# Designing a minibinder against a putative pre-16S rRNA nuclease

The target is a putative pre-16S rRNA nuclease from Bacillota.

Target sequence: MRIMGLDVGSKTVGIAISDELGWTAQGLKTLKIDEEKNKFGFEEIGQIIKEYGISKVVIGLPKNMNGTIGPRGEASKQFAEEIESQFAVPTVLWDERLTTMAAERVLLEADVSRKKRKKVIDKMAAMMILQGYLDSKN

Starting binder, 69 residues: QKERRKFLAREFKRKAKRLKELAEEQGDEELLEIASIFEKRADRPDVGSISFLSLVIKIFSVFIEELEQ

The target's site is mostly helical, with a nonpolar patch (A102, V106, L107, A110, V120, M124, M127, M128), charged residues (E109, K116, K123, D135) and a loop bearing W23. All structures and binding outcomes here are computed predictions, not measurements. Each candidate is built from and compared with the best design so far, called the reference.

## 1. R4E + I37Q

Binder R4, in helix 1, hydrogen-bonds to target W23's backbone and pairs with D135; I37, in helix 2, touches target A110. How does R4E + I37Q fare?

Result: It is predicted to bind far worse, with no reliable placement. Glutamate may repel target D135, though either substitution could be responsible.

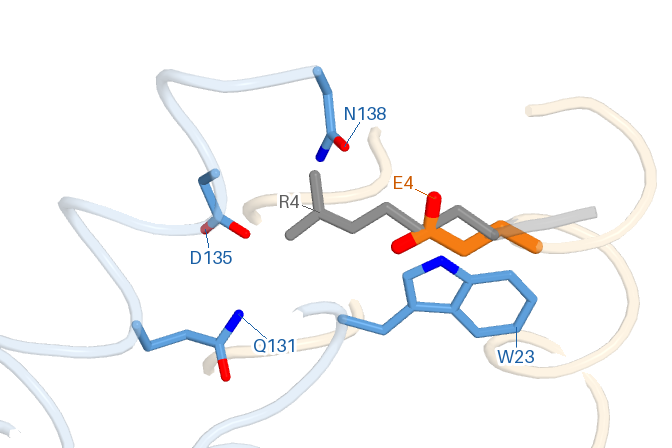
R4E near target W23 and D135, with the old side chain gray, the new orange and target residues blue. Each close-up shows one of several predicted models, with close polar atoms joined by dashes; the description keeps to bonds found in a majority of the models.

## 2. F38I + K58G + F63Y

F38, in helix 2, contacts target V106 and A110. In helix 3, K58 meets target A25, M127 and Q131, and F63 meets target V120. What does replacing all three do?

Result: Predicted binding weakens greatly, and the binder's position is uncertain. Glycine may leave a gap and loosen the helix.

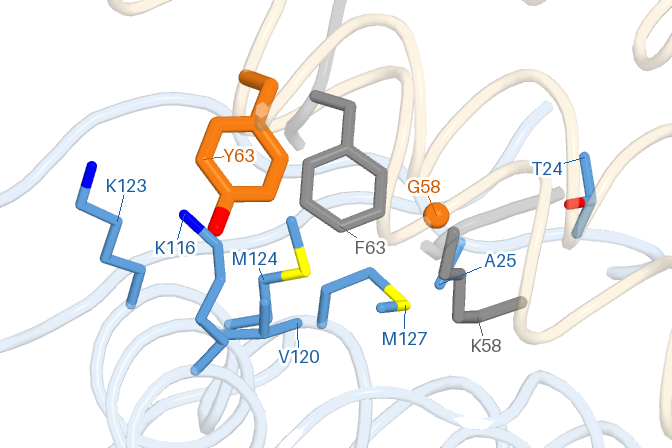
K58G and F63Y near target A25, V120 and M127.

## 3. E30W + F38I + S54Y

E30, in helix 2, pairs with target K116; F38 covers target V106 and A110; S54, in helix 3, hydrogen-bonds to target Q131. How does this candidate compare?

Result: It is predicted to bind far worse, without a dependable arrangement. Bulky rings may disrupt both polar contacts.

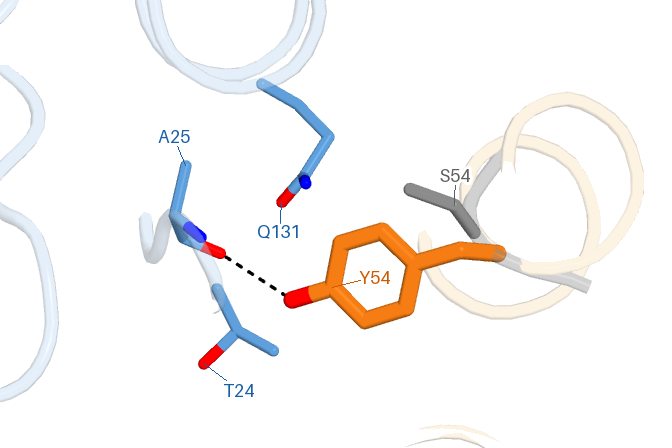
S54Y near target T24, A25 and Q131.

## 4. R4S + K58N

R4 reaches target W23 and D135, and K58 reaches target A25, M127 and Q131. What if both become short and neutral?

Result: This is predicted to weaken binding. S4 retains only target W23, and N58 only target M127. These losses probably outweigh new polar contacts with target S113 and K116.

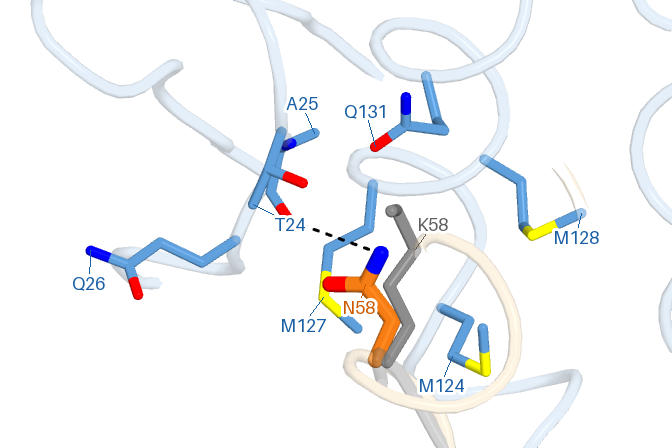
K58N near target A25, M127 and Q131.

## 5. F52Y + L55I + K58L

Along helix 3, F52 touches target V106; L55 contacts target A102, A103, V106 and M128; K58 hydrogen-bonds to target Q131. What follows from these substitutions?

Result: The candidate is predicted to bind better and becomes the reference. Y52 keeps its contact, I55 gives up target M128, and L58 lies against target M124, M127, M128 and Q131. Binder S54 now hydrogen-bonds to target D135. Leucine plausibly suits the methionines better than charged lysine does, but its contribution is not isolated.

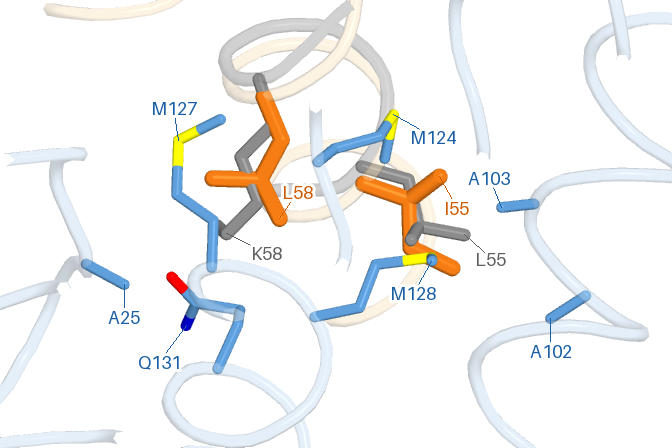
K58L and L55I near target A102, M124, M127 and M128.

## 6. R4K + L58V

R4 pairs with target D135, and L58 covers the target's methionines. Does shortening each matter?

Result: Predicted binding is about the same, so the reference stays. K4 keeps the salt bridge, and V58 keeps target M127, M128 and Q131 while losing M124. Preserving charge and nonpolar character may suffice.

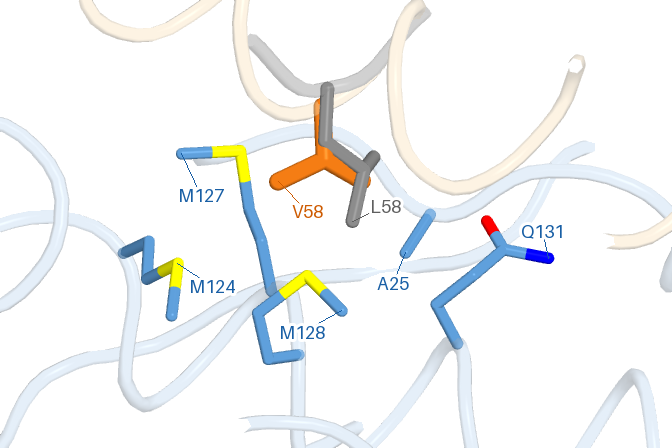
L58V near target M124, M127 and M128.

## 7. R4L + E30W + S54E

R4 and S54 both engage target D135, while E30 pairs with target K116. What happens when all three change?

Result: The substitutions are predicted to weaken binding greatly, leaving no trustworthy placement. Removing two salt bridges and putting an acid near target D135 are plausible causes.

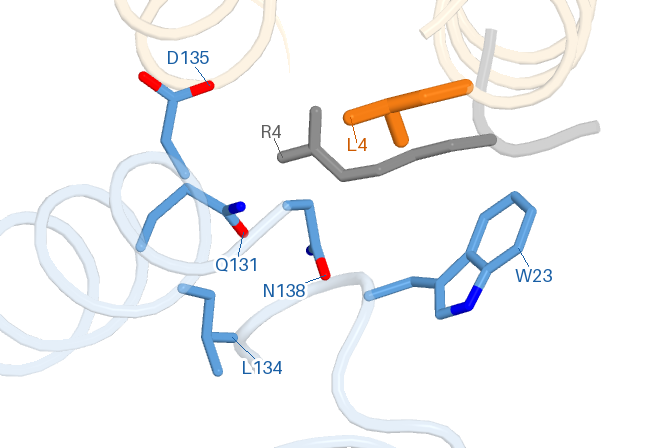
R4L near target W23, D135 and N138.

## 8. I59L + F63Y

I59, in helix 3, contacts target V106, L107 and M124; F63 contacts target K116 and V120. What do an isomer and an added hydroxyl do?

Result: The candidate is predicted to bind about as well, and the reference stays. L59 keeps the same partners, and Y63 keeps target V120. Enough nonpolar contact apparently survives.

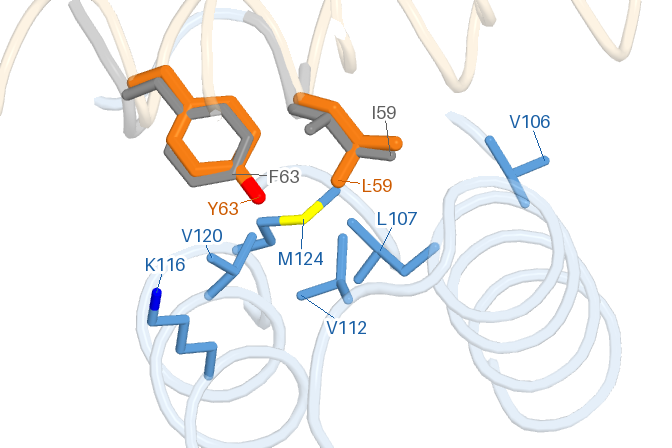
I59L and F63Y near target L107, V120 and M124.

## 9. I34V + F38H + F63Y

In helix 2, I34 touches target V112, and F38 target V106 and A110; F63 meets target K116 and V120. How does this combination fare?

Result: It is predicted to bind far worse. V34 only grazes the target, H38 keeps both partners, and Y63 keeps target V120. Since candidate 8 tolerates F63Y, a smaller, more polar helix 2 face is the likelier cause.

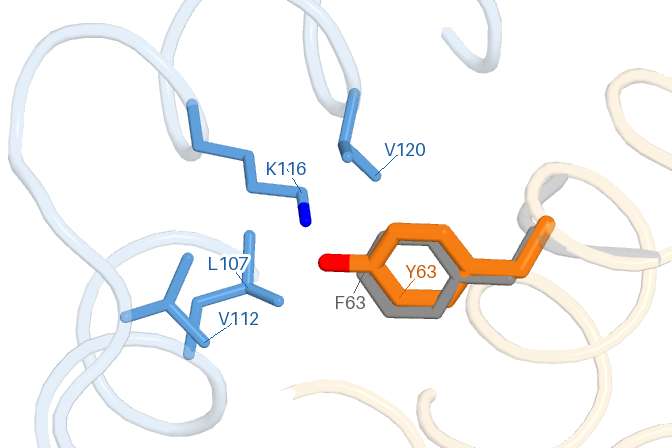
F63Y near target V112, K116 and V120.

## 10. Q1I + R4H + E66D

Terminal Q1 brushes target N138. R4 pairs with target D135, and E66, in helix 3, with target K123. What is the effect of replacing them?

Result: Predicted binding weakens. I1 rests against target N138, and D66 keeps its salt bridge. H4 hydrogen-bonds to target W23's backbone, but losing the charge pair with target D135 may cost more.

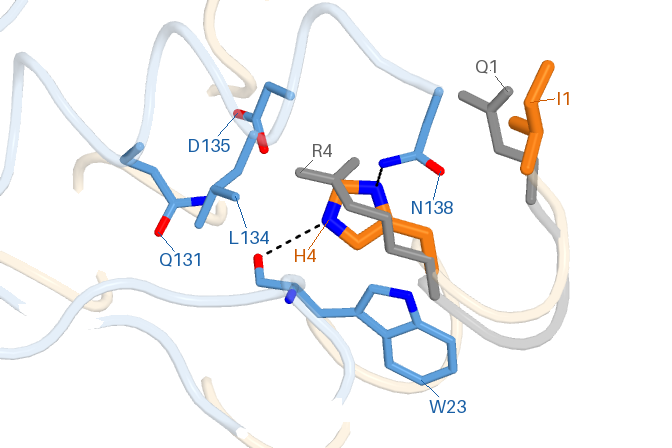
R4H and Q1I near target W23, D135 and N138.

## 11. V62L + E66D

V62, in helix 3, sits against target V120, K123 and M124; E66 pairs with that lysine. What if one grows and the other shrinks?

Result: The candidate is predicted to bind worse. Both keep their partners, so the contacts explain little, although binder F63 loses target K116.

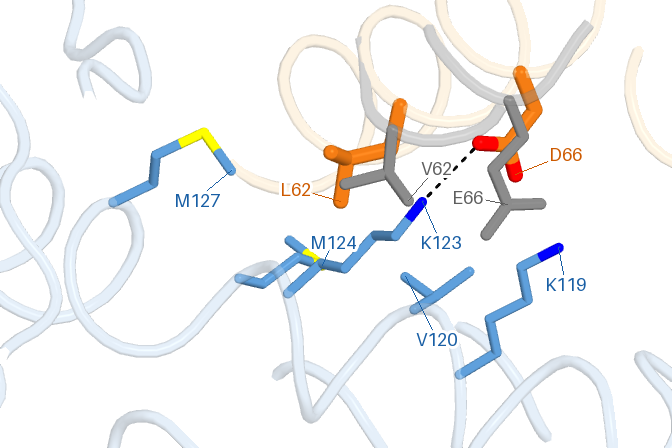
V62L and E66D near target V120, K123 and M124.

## 12. E3I + Y52V

E3, in helix 1, touches target W23, and Y52 touches target V106. How do branched nonpolar replacements fare?

Result: They are predicted to weaken binding. I3 still meets target W23, but V52 has no consistent contact, suggesting it is too short. Binder E30 also loses its salt bridge.

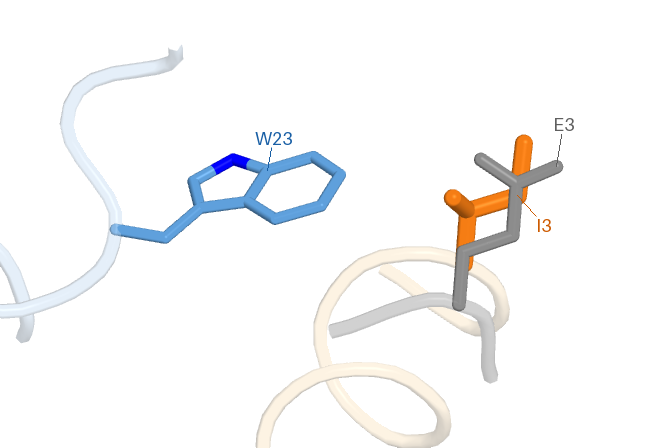
E3I beside target W23.

## 13. I37W + V62Y + F63E

I37 touches target A110, while V62 and F63 share target V120. What do two new rings and an acid do?

Result: This candidate is predicted to bind far worse. W37 adds target E109, and Y62 keeps its partners. E63 leaves target V120 and pairs with target K116, which binder E30 loses. Crowding or reduced nonpolar coverage may be responsible.

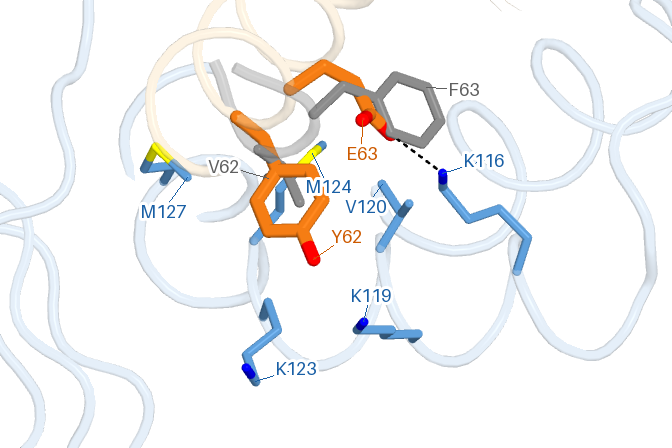
V62Y and F63E near target K116, V120 and K123.

## 14. L8E + F63L

L8, in helix 1, skims target W23 and T24; F63 lies against target K116 and V120. How does L8E + F63L compare?

Result: It is predicted to bind worse. E8 sits near target D135, and L63 scarcely reaches target V120, suggesting both charge repulsion and looser packing.

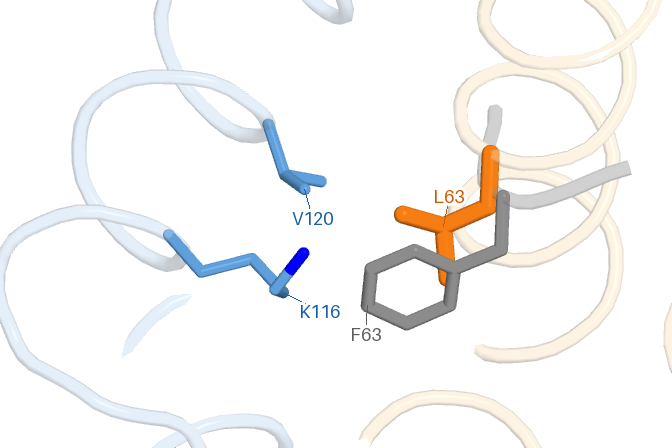
F63L near target K116 and V120.

## 15. I37E + V62W

I37 contacts target A110, and V62 contacts target V120, K123 and M124. What happens with glutamate and tryptophan there?

Result: Predicted binding weakens sharply. Those contacts persist and W62 adds target K119, but binder E66 loses its salt bridge and I59 loses target V106. The ring may displace helix 3, and glutamate may suit alanine poorly.

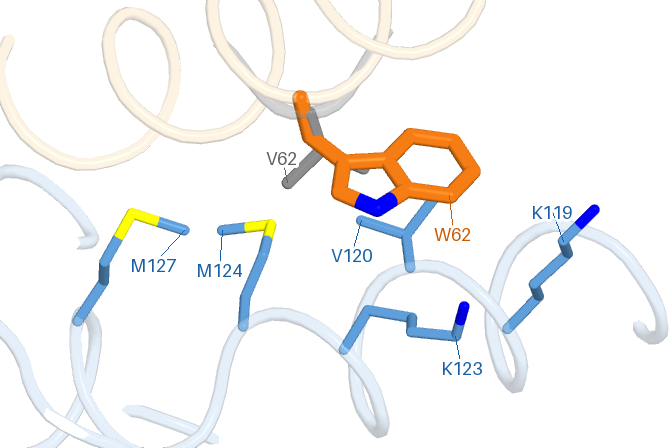
V62W near target K119, V120 and K123.

## 16. F7D + I37T

F7, in helix 1, rests on target W23 and T24, and I37 on target A110. How do smaller polar residues fare?

Result: They are predicted to weaken binding. D7 hydrogen-bonds to target W23, and T37 keeps target A110. The new bond probably cannot repay the lost nonpolar surface.

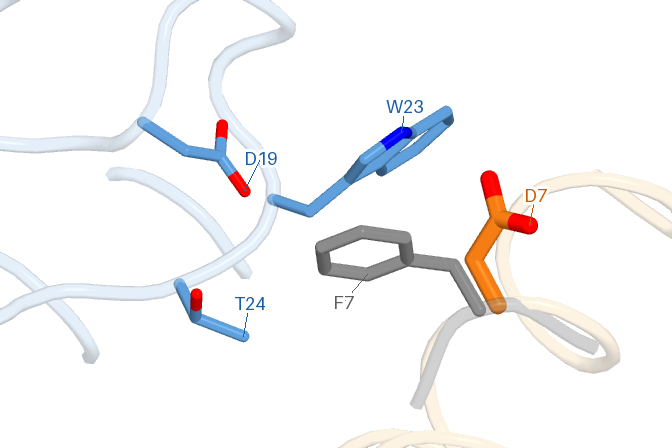
F7D near target D19, W23 and T24.

## 17. Q1S + S51Q

Q1 lightly touches target N138, and S51, in helix 3, grazes target D135. Do these peripheral substitutions matter?

Result: They are predicted to strengthen binding, and the candidate becomes the reference. S1 has no consistent contact, and Q51 only brushes target A102 and D135, so the contacts do not explain the gain.

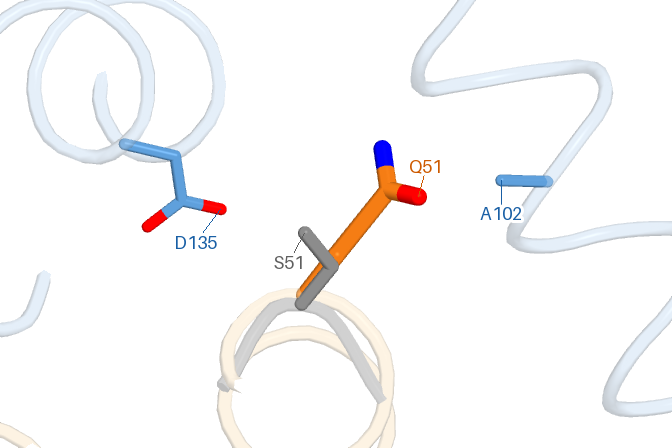
S51Q near target A102 and D135.

## 18. R4H + F7K + I59M

R4 pairs with target D135; F7 covers target W23 and T24; I59 meets target V106, L107 and M124. How does this candidate fare?

Result: It is predicted to bind worse. H4 trades the salt bridge for a hydrogen bond, K7 loses target T24, and M59 keeps its partners. The helix 1 losses are a plausible cause.

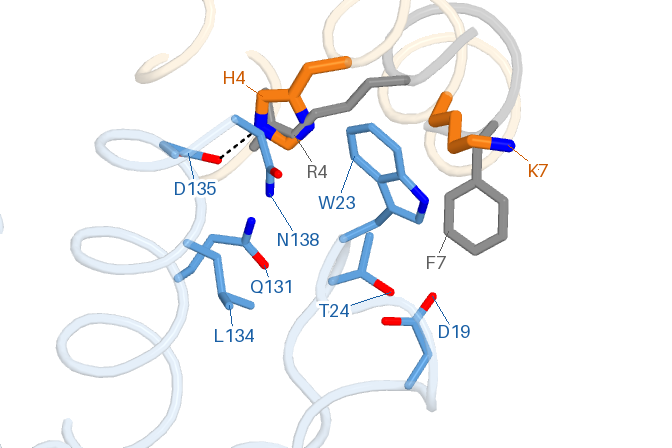
R4H and F7K near target W23, T24 and D135.

## What the predictions favor

The best design is candidate 17, carrying Q1S + S51Q + F52Y + L55I + K58L.

Final sequence: SKERRKFLAREFKRKAKRLKELAEEQGDEELLEIASIFEKRADRPDVGSIQYLSIVILIFSVFIEELEQ

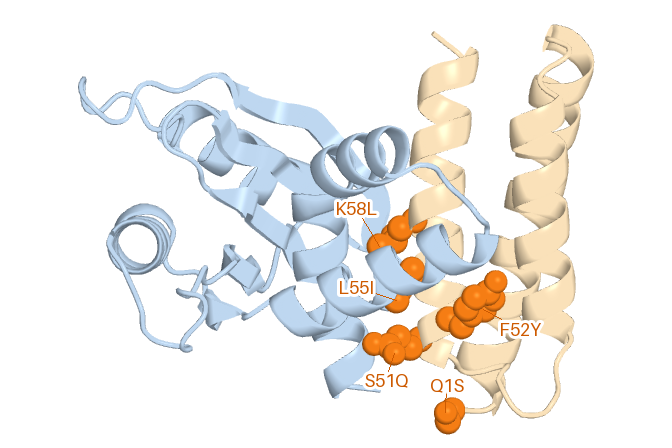
The final complex, with the target pale blue, the binder pale orange and side chains that differ from the start as orange spheres.

The predictions favor a nonpolar face on binder helix 3: Y52, I55 and I59 around target V106, leucine or valine at 58 against the methionines, and compact V62 and an aromatic residue at 63 against target V120. Helix 2 extends this face with nonpolar I34, I37 and F38, while F7 in helix 1 covers target W23.

At the edges, they favor complementary polar residues: arginine or lysine at 4 and small S54 toward target D135, E30 toward target K116, R41 toward target E109, and E66 toward target K123.

Because every candidate combines substitutions, these preferences are inferences. The predictions argue against acids near target D135, bulk at binder positions 30, 54 and 62, and smaller or polar replacements at 7, 37 and 38.